The target is a bacterial antitoxin, an addiction module antidote protein of the HigA family: MMKRKPTHPGEFVREDILEEFSLSRKQLAELLGVSEKTVSELADQRRGLSPDMALRIGRFTKTNPKTWMNLQITWDLWEASTKKSASIRKVRPFVEPDLVGQS

The starting binder is a nanobody: QVQLQESGGGLVQAGGSLRLSCAASGITISDGNLAWYRQTPGKQRERIAIIVREGVILYVDSVKGRFTISRDDAKNTMYLQMNSLIPEDTAVYYCNLRLKIDGVTEHFWGRGTQVTVSS

The two are predicted to dock like this:
């Protein structure tokens, strides 16, 4: 059974940008106008893909920034559902007319 | 043994359409990311589209709006619908499967299919 763990956006940066164009992390950072630390942490999946980086990567790769943000959203929802499932499950669906006092 | 086999290439007039297929055998595509590349003589191979197993699709600008990548995991096959073809689309088209096997990313390639767009 597949784990259902989505692919982190950093994997696409590593595989589809760094490897594909034979760029070092320093070279990509210079081309994107960001720090090498930012590129390295993203590529190593220690940092999420920000809207600013999605715009920079979109311009660099000639792709829609929303596509990159969708990768991050998918990851964020999976991560949140895994780490905070107990507290999230305490939230009950809205049921009319008995809205008052639901928690 | 792993094989990727392209089909659907050929000669087409400008403005026409082709649908490329990439059938995989010896490996299941459902856990992998799939891409189409193309190469003209004397130039570097260019990735033009990728479809990841999560369903996210990326295109380069030169084909966006004209080409559509898709996958049918039940048939173990990937497709490239190419519409509004222009002579600049003339190239050998390659399919690519990217998988992690034992923590290592492996690439599998087809042998390529020629697409020629006449004016």
């Amino acid at each position: 059974m597949m784990k259902r763990k989505p692919t982190h956006p950093g994997e696409f940066v590593r595989e589809d940008i760094l490897e594909e164009f034979s760029l070092s992390r320093k070279q990509l950072a210079e081309l994107l106008g960001v720090s090498e630390k930012t590129v390295s942490e993203l590529a190593d999946q220690r940092r999420g893909l920000s809207p600013d980086m999605a715009l920079r990567i979109g311009r660099f790769t000639k792709t829609n920034p929303k596509t990159w943000m969708n990768l991050q959203i998918t990851w964020d929802l999976w991560e949140a559902s895994t780490k905070k499932s107990a507290s999230i499950r305490k939230v009950r669906p809205f049921v009319e007319p008995d809205l008052v006092g639901q928690s | 043994q792993v094989q990727l086999q392209e089909s659907g290439g050929g000669l087409v007039q400008a403005g026409g359409s082709l649908r490329l297929s990439c059938a995989a055998s010896g490996i299941t595509i459902s856990d992998g990311n799939l891409a189409w590349y193309r190469q003209t003589p004397g130039k570097q191979r260019e990735r033009i589209a990728i479809i990841v197993r999560e369903g996210v699709i990326l295109y380069v600008d030169s084909v966006k709006g004209r080409f559509t990548i898709s996958r049918d995991d039940a048939k173990n096959t990937m497709y490239l619908q190419m519409n509004s073809l222009i002579p600049e689309d003339t190239a050998v088209y390659y399919c690519n499967l990217r998988l992690k096997i034992d923590g290592v990313t492996e690439h599998f390639w087809g042998r390529g299919t020629q697409v020629t767009v006449s004016s």

The site is largely helical. It combines an acidic stretch of the target (E11, E15, D16, E19 and E20) with hydrophobic F12, W68 and L71, bordered by loops at T7 and K62 to N64. At the start, the nanobody's CDR2 loop covers the hydrophobic residues, while CDR3 and framework residues Y37 and R47 meet the acids. Numbering runs sequentially along each chain and follows no antibody scheme.

All structures here are computed, as is every verdict on whether a substitution strengthens binding, weakens it or leaves it alone; nothing is measured.

## Step 1: Position 53

Changing R to L at position 53 in CDR2 reduces predicted binding. The arginine donates a hydrogen bond to the backbone of target K5, which a leucine side chain cannot do. That loss may matter, but the variant cannot be placed reliably on the target. The starting design remains the current lead.

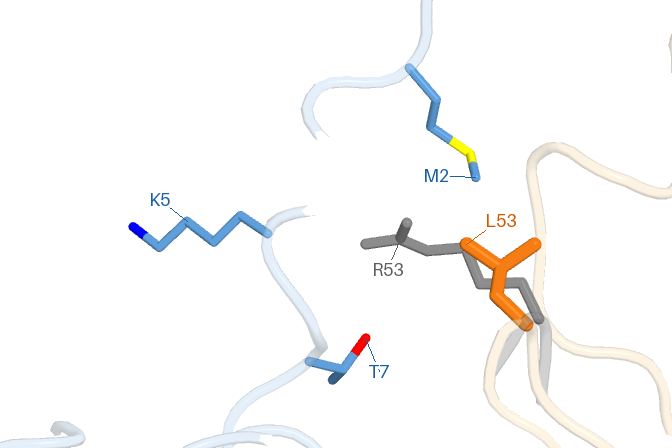
R to L at position 53, laid onto the earlier pose, with the old side chain gray, the new one orange and target M2, K5 and T7 blue. Throughout, dashed lines are the polar contacts of just the one model drawn; the description keeps to bonds found in a majority of the models.

## Step 2: Positions 100, 101 and 105

Three CDR3 substitutions come together: K to Y at position 100, I to E at 101 and T to I at 105. The variant ranks lower. In the current lead, K100 forms a salt bridge with target E11, T105 hydrogen-bonds to target E15, and I101 has no stable partner. The new binding arrangement is uncertain, but removing a positive charge and adding a negative one plausibly suits this acidic surface poorly.

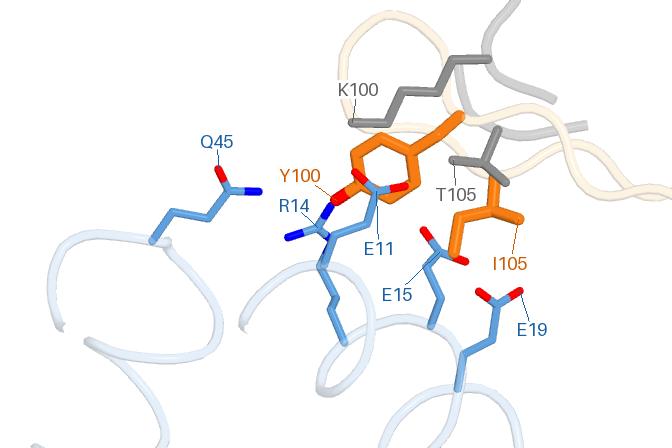
K to Y at position 100 and T to I at 105, laid onto the earlier pose near target E11, R14 and E15.

## Step 3: Positions 98 and 100

With R to K at position 98 and K to Y at 100, predicted binding is reduced. Binder R98 and K100 originally form salt bridges with target D16 and E11, respectively. Lysine keeps the charge at 98 with a shorter reach, while tyrosine removes it at 100. No dependable structure emerges to show what either does.

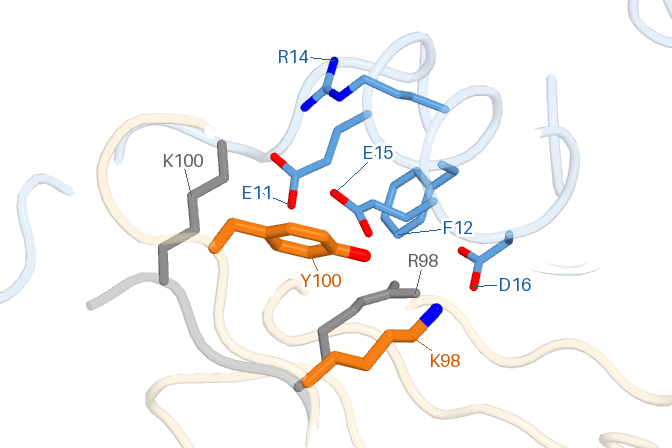
R to K at position 98 and K to Y at 100, laid onto the earlier pose near target E11, E15 and D16.

## Step 4: Positions 54 and 59

Pairing E to H at position 54 with Y to L at 59 leaves predicted binding about unchanged. Binder E54 rests against target P6 and T7 and hydrogen-bonds to T7, while binder Y59 only grazes target K62 and T63. The variant's contacts are uncertain, but the result hints that the glutamate is replaceable. Neither substitution is kept.

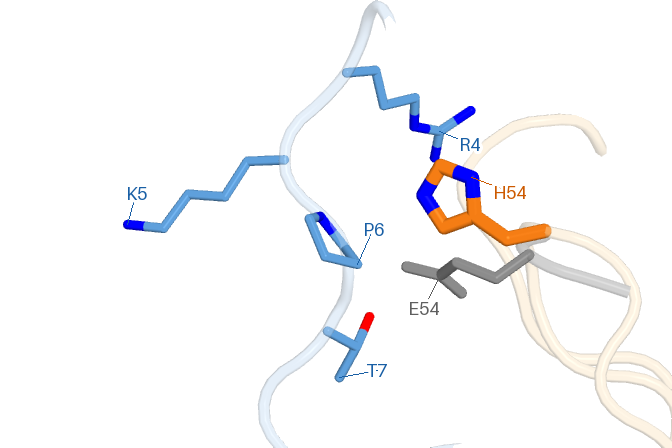
E to H at position 54, beside target R4, K5, P6 and T7.

## Step 5: Positions 52 and 107

V to H at position 52, together with H to R at 107, ranks higher and gives a new lead. The valine lies against target F12. Histidine keeps that contact and also hydrogen-bonds to target D16, a sensible fit for a polar ring where hydrophobic and acidic surfaces meet. Binder position 107 only brushes target E19, before and after.

The nanobody also shifts, and its R47 gains a salt bridge with target E20. The contacts point toward H52 as the useful change, though the two substitutions are not tested separately.

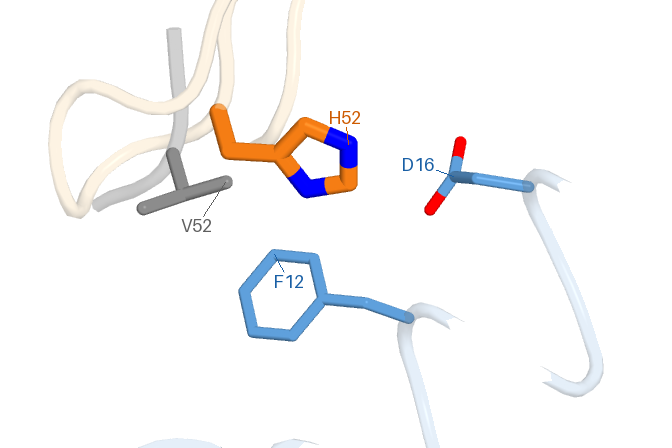
V to H at position 52, with target F12 and D16.

## Step 6: Positions 30, 105 and 107

The combination of S to W at position 30, T to K at 105 and R to N at 107 ranks about level with the current lead. Binder W30 settles against target R4 and binder K105 forms a salt bridge with target E19, while N107 has no lasting contact. Meanwhile, binder R98 loses its salt bridges to target E15 and D16. Gains and losses may cancel, and the variant is set aside.

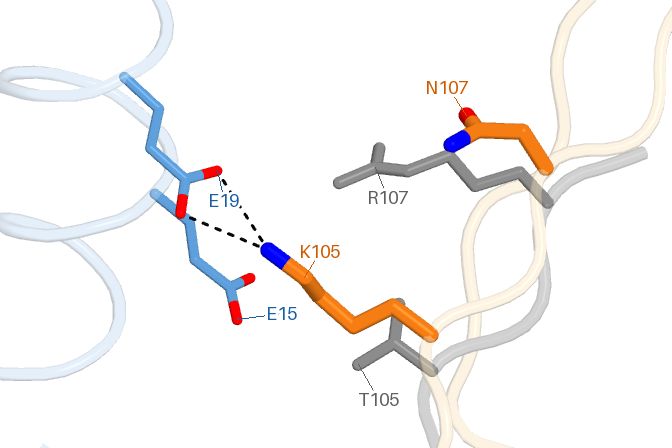
T to K at position 105 and R to N at 107, with target E15 and E19.

## Step 7: Position 30

Predicted binding is essentially unchanged by S to L at position 30. This CDR1 serine only skims target R4, and leucine finds no consistent partner. The position appears peripheral, and the current lead keeps its serine.

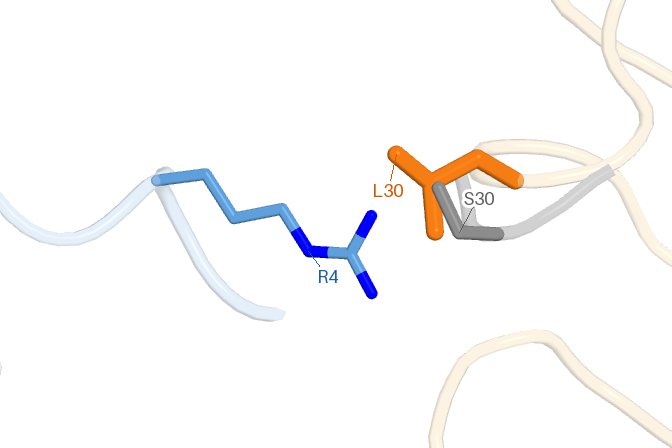
S to L at position 30, near target R4.

## Step 8: Position 54

Substituting E to S at position 54 greatly improves predicted binding, and the serine is carried forward. The glutamate hydrogen-bonds to target T7 and touches target L71, whereas serine makes only glancing contact with target T7 and F12.

The benefit seems to arise elsewhere. As the nanobody shifts, its N33 gains a hydrogen bond to target E15, and its Y37 and R47 close up against target E20 and D16, respectively. A small, neutral side chain may let the binder settle better against an acidic target, even at the cost of local hydrogen bonds.

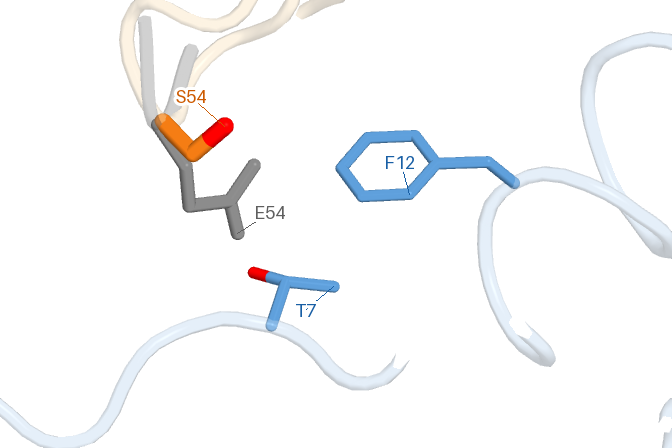
E to S at position 54 near target T7 and F12, with the old binder laid onto the new pose.

## Step 9: Position 100

On its own, K to Y at position 100 ranks far lower. Neither residue holds a steady contact with the target in this pose, so direct contacts do not explain the drop. Elsewhere, hydrogen bonds disappear between binder H52 and target E15, and between binder R107 and the backbone of target E19. The lysine may help through longer-range attraction or by supporting the shape of CDR3.

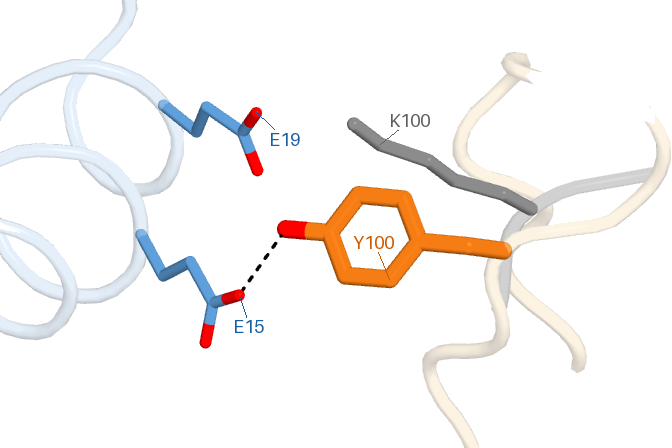
K to Y at position 100, with target E15 and E19.

## Step 10: Positions 33 and 56

Predicted binding falls with N to D at position 33 and V to I at 56. Binder N33 hydrogen-bonds to target E15, and aspartate replaces that bond with a likely repulsion between acids. Binder V56 touches both F12 and L71 on the target, while the larger isoleucine keeps only L71. Either change could contribute.

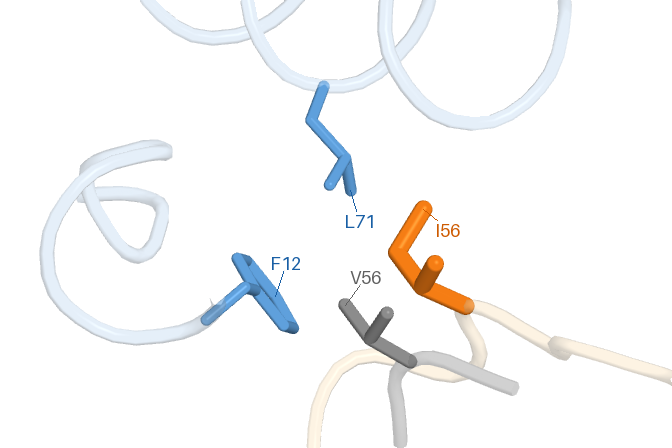
V to I at position 56, with target F12 and L71.

## Step 11: Position 52

H to Y at position 52 sharply reduces predicted binding. In the current lead, the histidine sits against target F12 while hydrogen-bonding to target E15 and D16. Tyrosine is also aromatic, but it is longer and probably cannot reproduce that geometry. The variant has no trustworthy placement to confirm this.

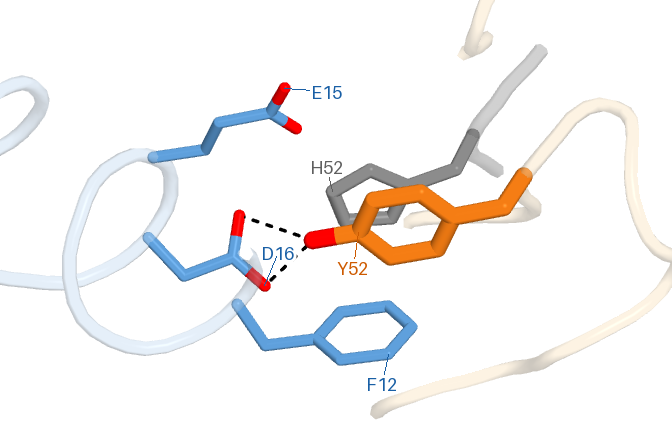
H to Y at position 52, with target F12, E15 and D16.

## Step 12: Positions 33, 53 and 59

A variant carrying N to I at position 33, R to T at 53 and Y to P at 59 ranks far lower. Binder I33 still touches target E15 but cannot hydrogen-bond to it, and T53 gives up the arginine's salt bridges to target E11 and E15. Binder P59 gains contact with target T67, and binder K100 pairs with target E15, but these gains apparently do not cover the losses.

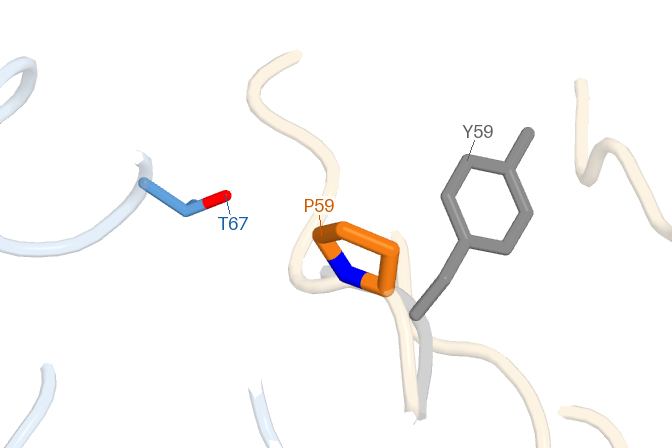
Y to P at position 59, beside target T67.

## Step 13: Position 105

T to I at position 105 makes little difference to predicted binding. Both side chains sit at the fringe of target E19, suggesting that the threonine hydroxyl does little in this pose. The current lead stays as it is.

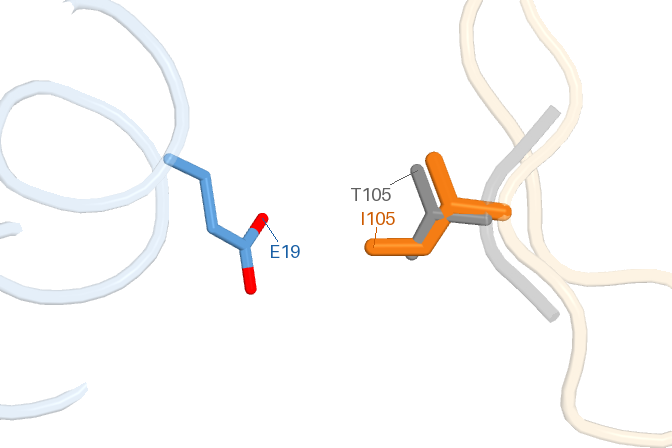
T to I at position 105, beside target E19.

## Step 14: Positions 50, 98 and 105

Together, I to P at position 50, R to K at 98 and T to I at 105 improve predicted binding, and all three enter the current lead. Binder R98 has a salt bridge with target E20 and a hydrogen bond to the backbone of target E15. Lysine gives up that hydrogen bond but pairs with both E19 and E20 on the target, and binder I105 now rests against E19 too.

Binder position 50 stays in light contact with target D16, while binder R47 and H52 engage that aspartate more closely. Since I105 alone is neutral, the gain probably needs P50, K98 or the combination.

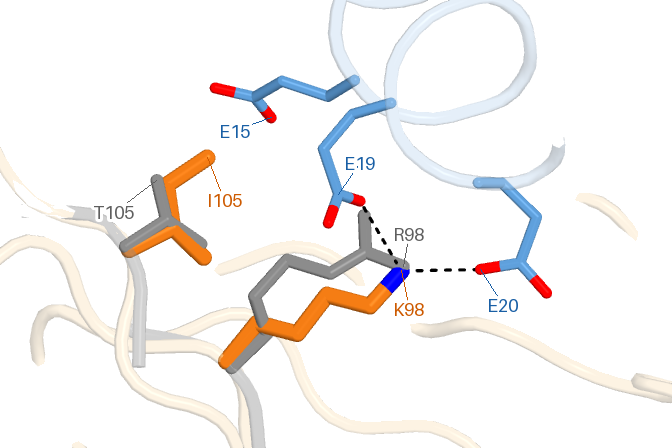
R to K at position 98 and T to I at 105, with target E15, E19 and E20.

## Step 15: Positions 100 and 101

After K to Y at position 100 and I to E at 101, predicted binding is greatly reduced. Neither original residue has a stable target contact. The variant adopts a different pose, with its Y100 against target F12 and D16 and its E101 unengaged. The tyrosine may compete for the patch that binder H52 normally occupies, and the more negative loop probably suits the site less well.

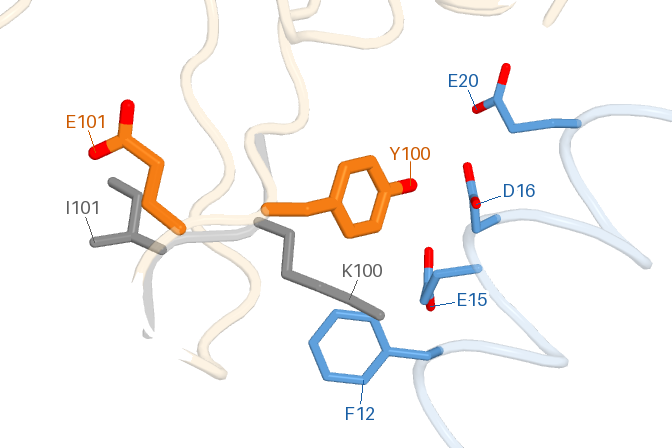
K to Y at position 100 and I to E at 101 near target F12 and D16, with the old binder laid onto the new pose.

## Step 16: Positions 31, 50 and 100

This step combines D to R at position 31, P back to I at 50 and K to Y at 100, and it ranks far lower. The nanobody again sits differently: its Y100 meets target F12, its I50 lies against target E20, and position 31 remains without a steady partner. Tyrosine is the likeliest cause, given its effect alone, though losing the proline may contribute.

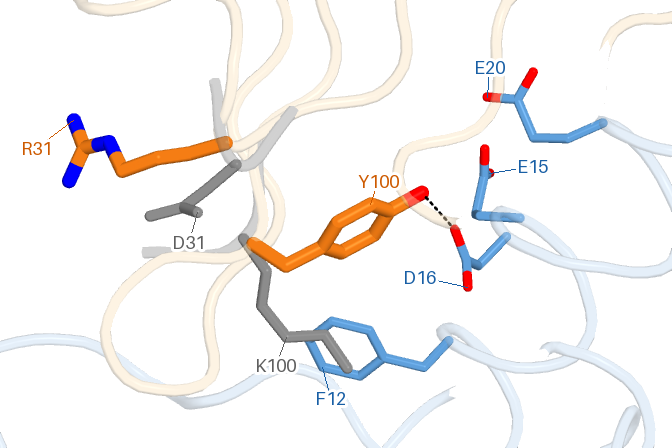
D to R at position 31 and K to Y at 100, shown with target F12, E15, D16 and E20 and the old binder laid onto the new pose.

## Step 17: Positions 52, 54 and 56

In CDR2, H to K at position 52, S to K at 54 and V to L at 56 strongly reduce predicted binding. Binder K52 keeps contact with target F12 and replaces histidine's hydrogen bonds to target E15 and D16 with salt bridges. Binder K54 only grazes target K5 and T7, and binder L56 loses target L71.

Elsewhere, binder L58 parts from target W68, and binder K98 from target E19. Extra positive charge apparently cannot make up for a poorer fit, even on this acidic surface.

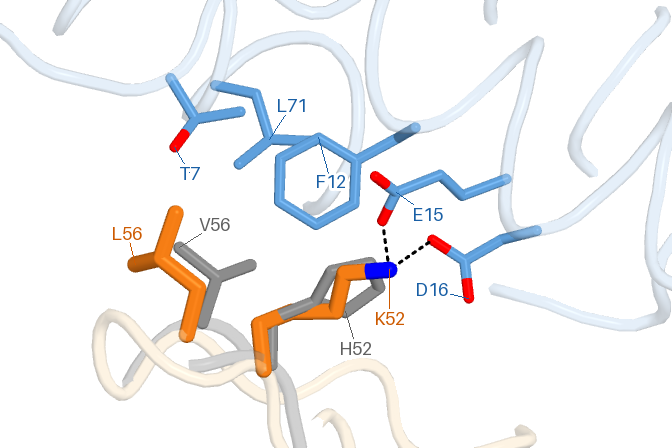
H to K at position 52 and V to L at 56, with target F12, E15, D16 and L71.

## What this target wants

The best design overall comes from step 14 and ranks far higher than the start: QVQLQESGGGLVQAGGSLRLSCAASGITISDGNLAWYRQTPGKQRERIAPIHRSGVILYVDSVKGRFTISRDDAKNTMYLQMNSLIPEDTAVYYCNLKLKIDGVIERFWGRGTQVTVSS

It carries I to P at position 50, V to H at 52, E to S at 54, R to K at 98, T to I at 105 and H to R at 107. Its interface is predicted with confidence.

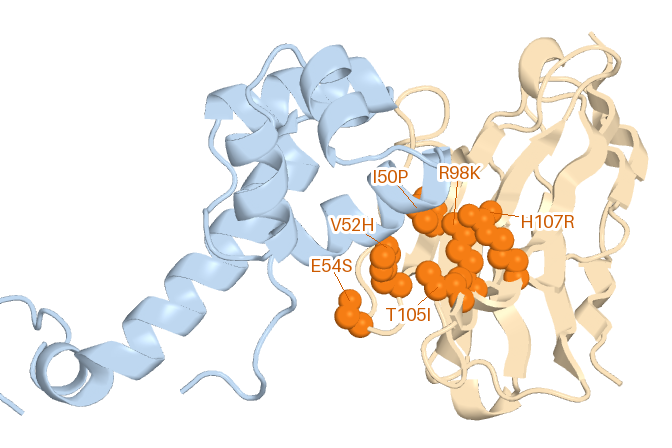
The final complex, with the target pale blue, the binder pale orange and side chains that differ from the start as orange spheres.

The predictions favor a binder that covers the hydrophobic patch closely and lines the acidic helix with hydrogen-bond donors and positive charges. Binder H52 joins those jobs, touching target F12 while bonding to E15 and D16. Modestly sized hydrophobic residues cover the patch, with binder V56 on target F12 and L71, and binder L58 on target W68.

Along the acids, binder R53 pairs with target E11 and E15, R47 with D16 and E20, K98 with E19 and E20, and R107 with E19. Binder N33 and Y37 donate hydrogen bonds to target E15 and E20, respectively. Framework D61 and K64 add polar contacts with the target's K62 to N64 loop and T67, although these two, like Y37 and R47, are never varied.

The predictions also favor a small, neutral serine at binder position 54 and keeping lysine at 100, despite their sparse direct contacts, while positions 30 and 105 look tolerant. They argue most clearly against tyrosine at 52 or 100. More tentatively, since the evidence comes from combined substitutions, they disfavor acids at 33 or 101 and larger side chains at 56. Both variants that replace R53 also rank lower, so that arginine looks worth keeping.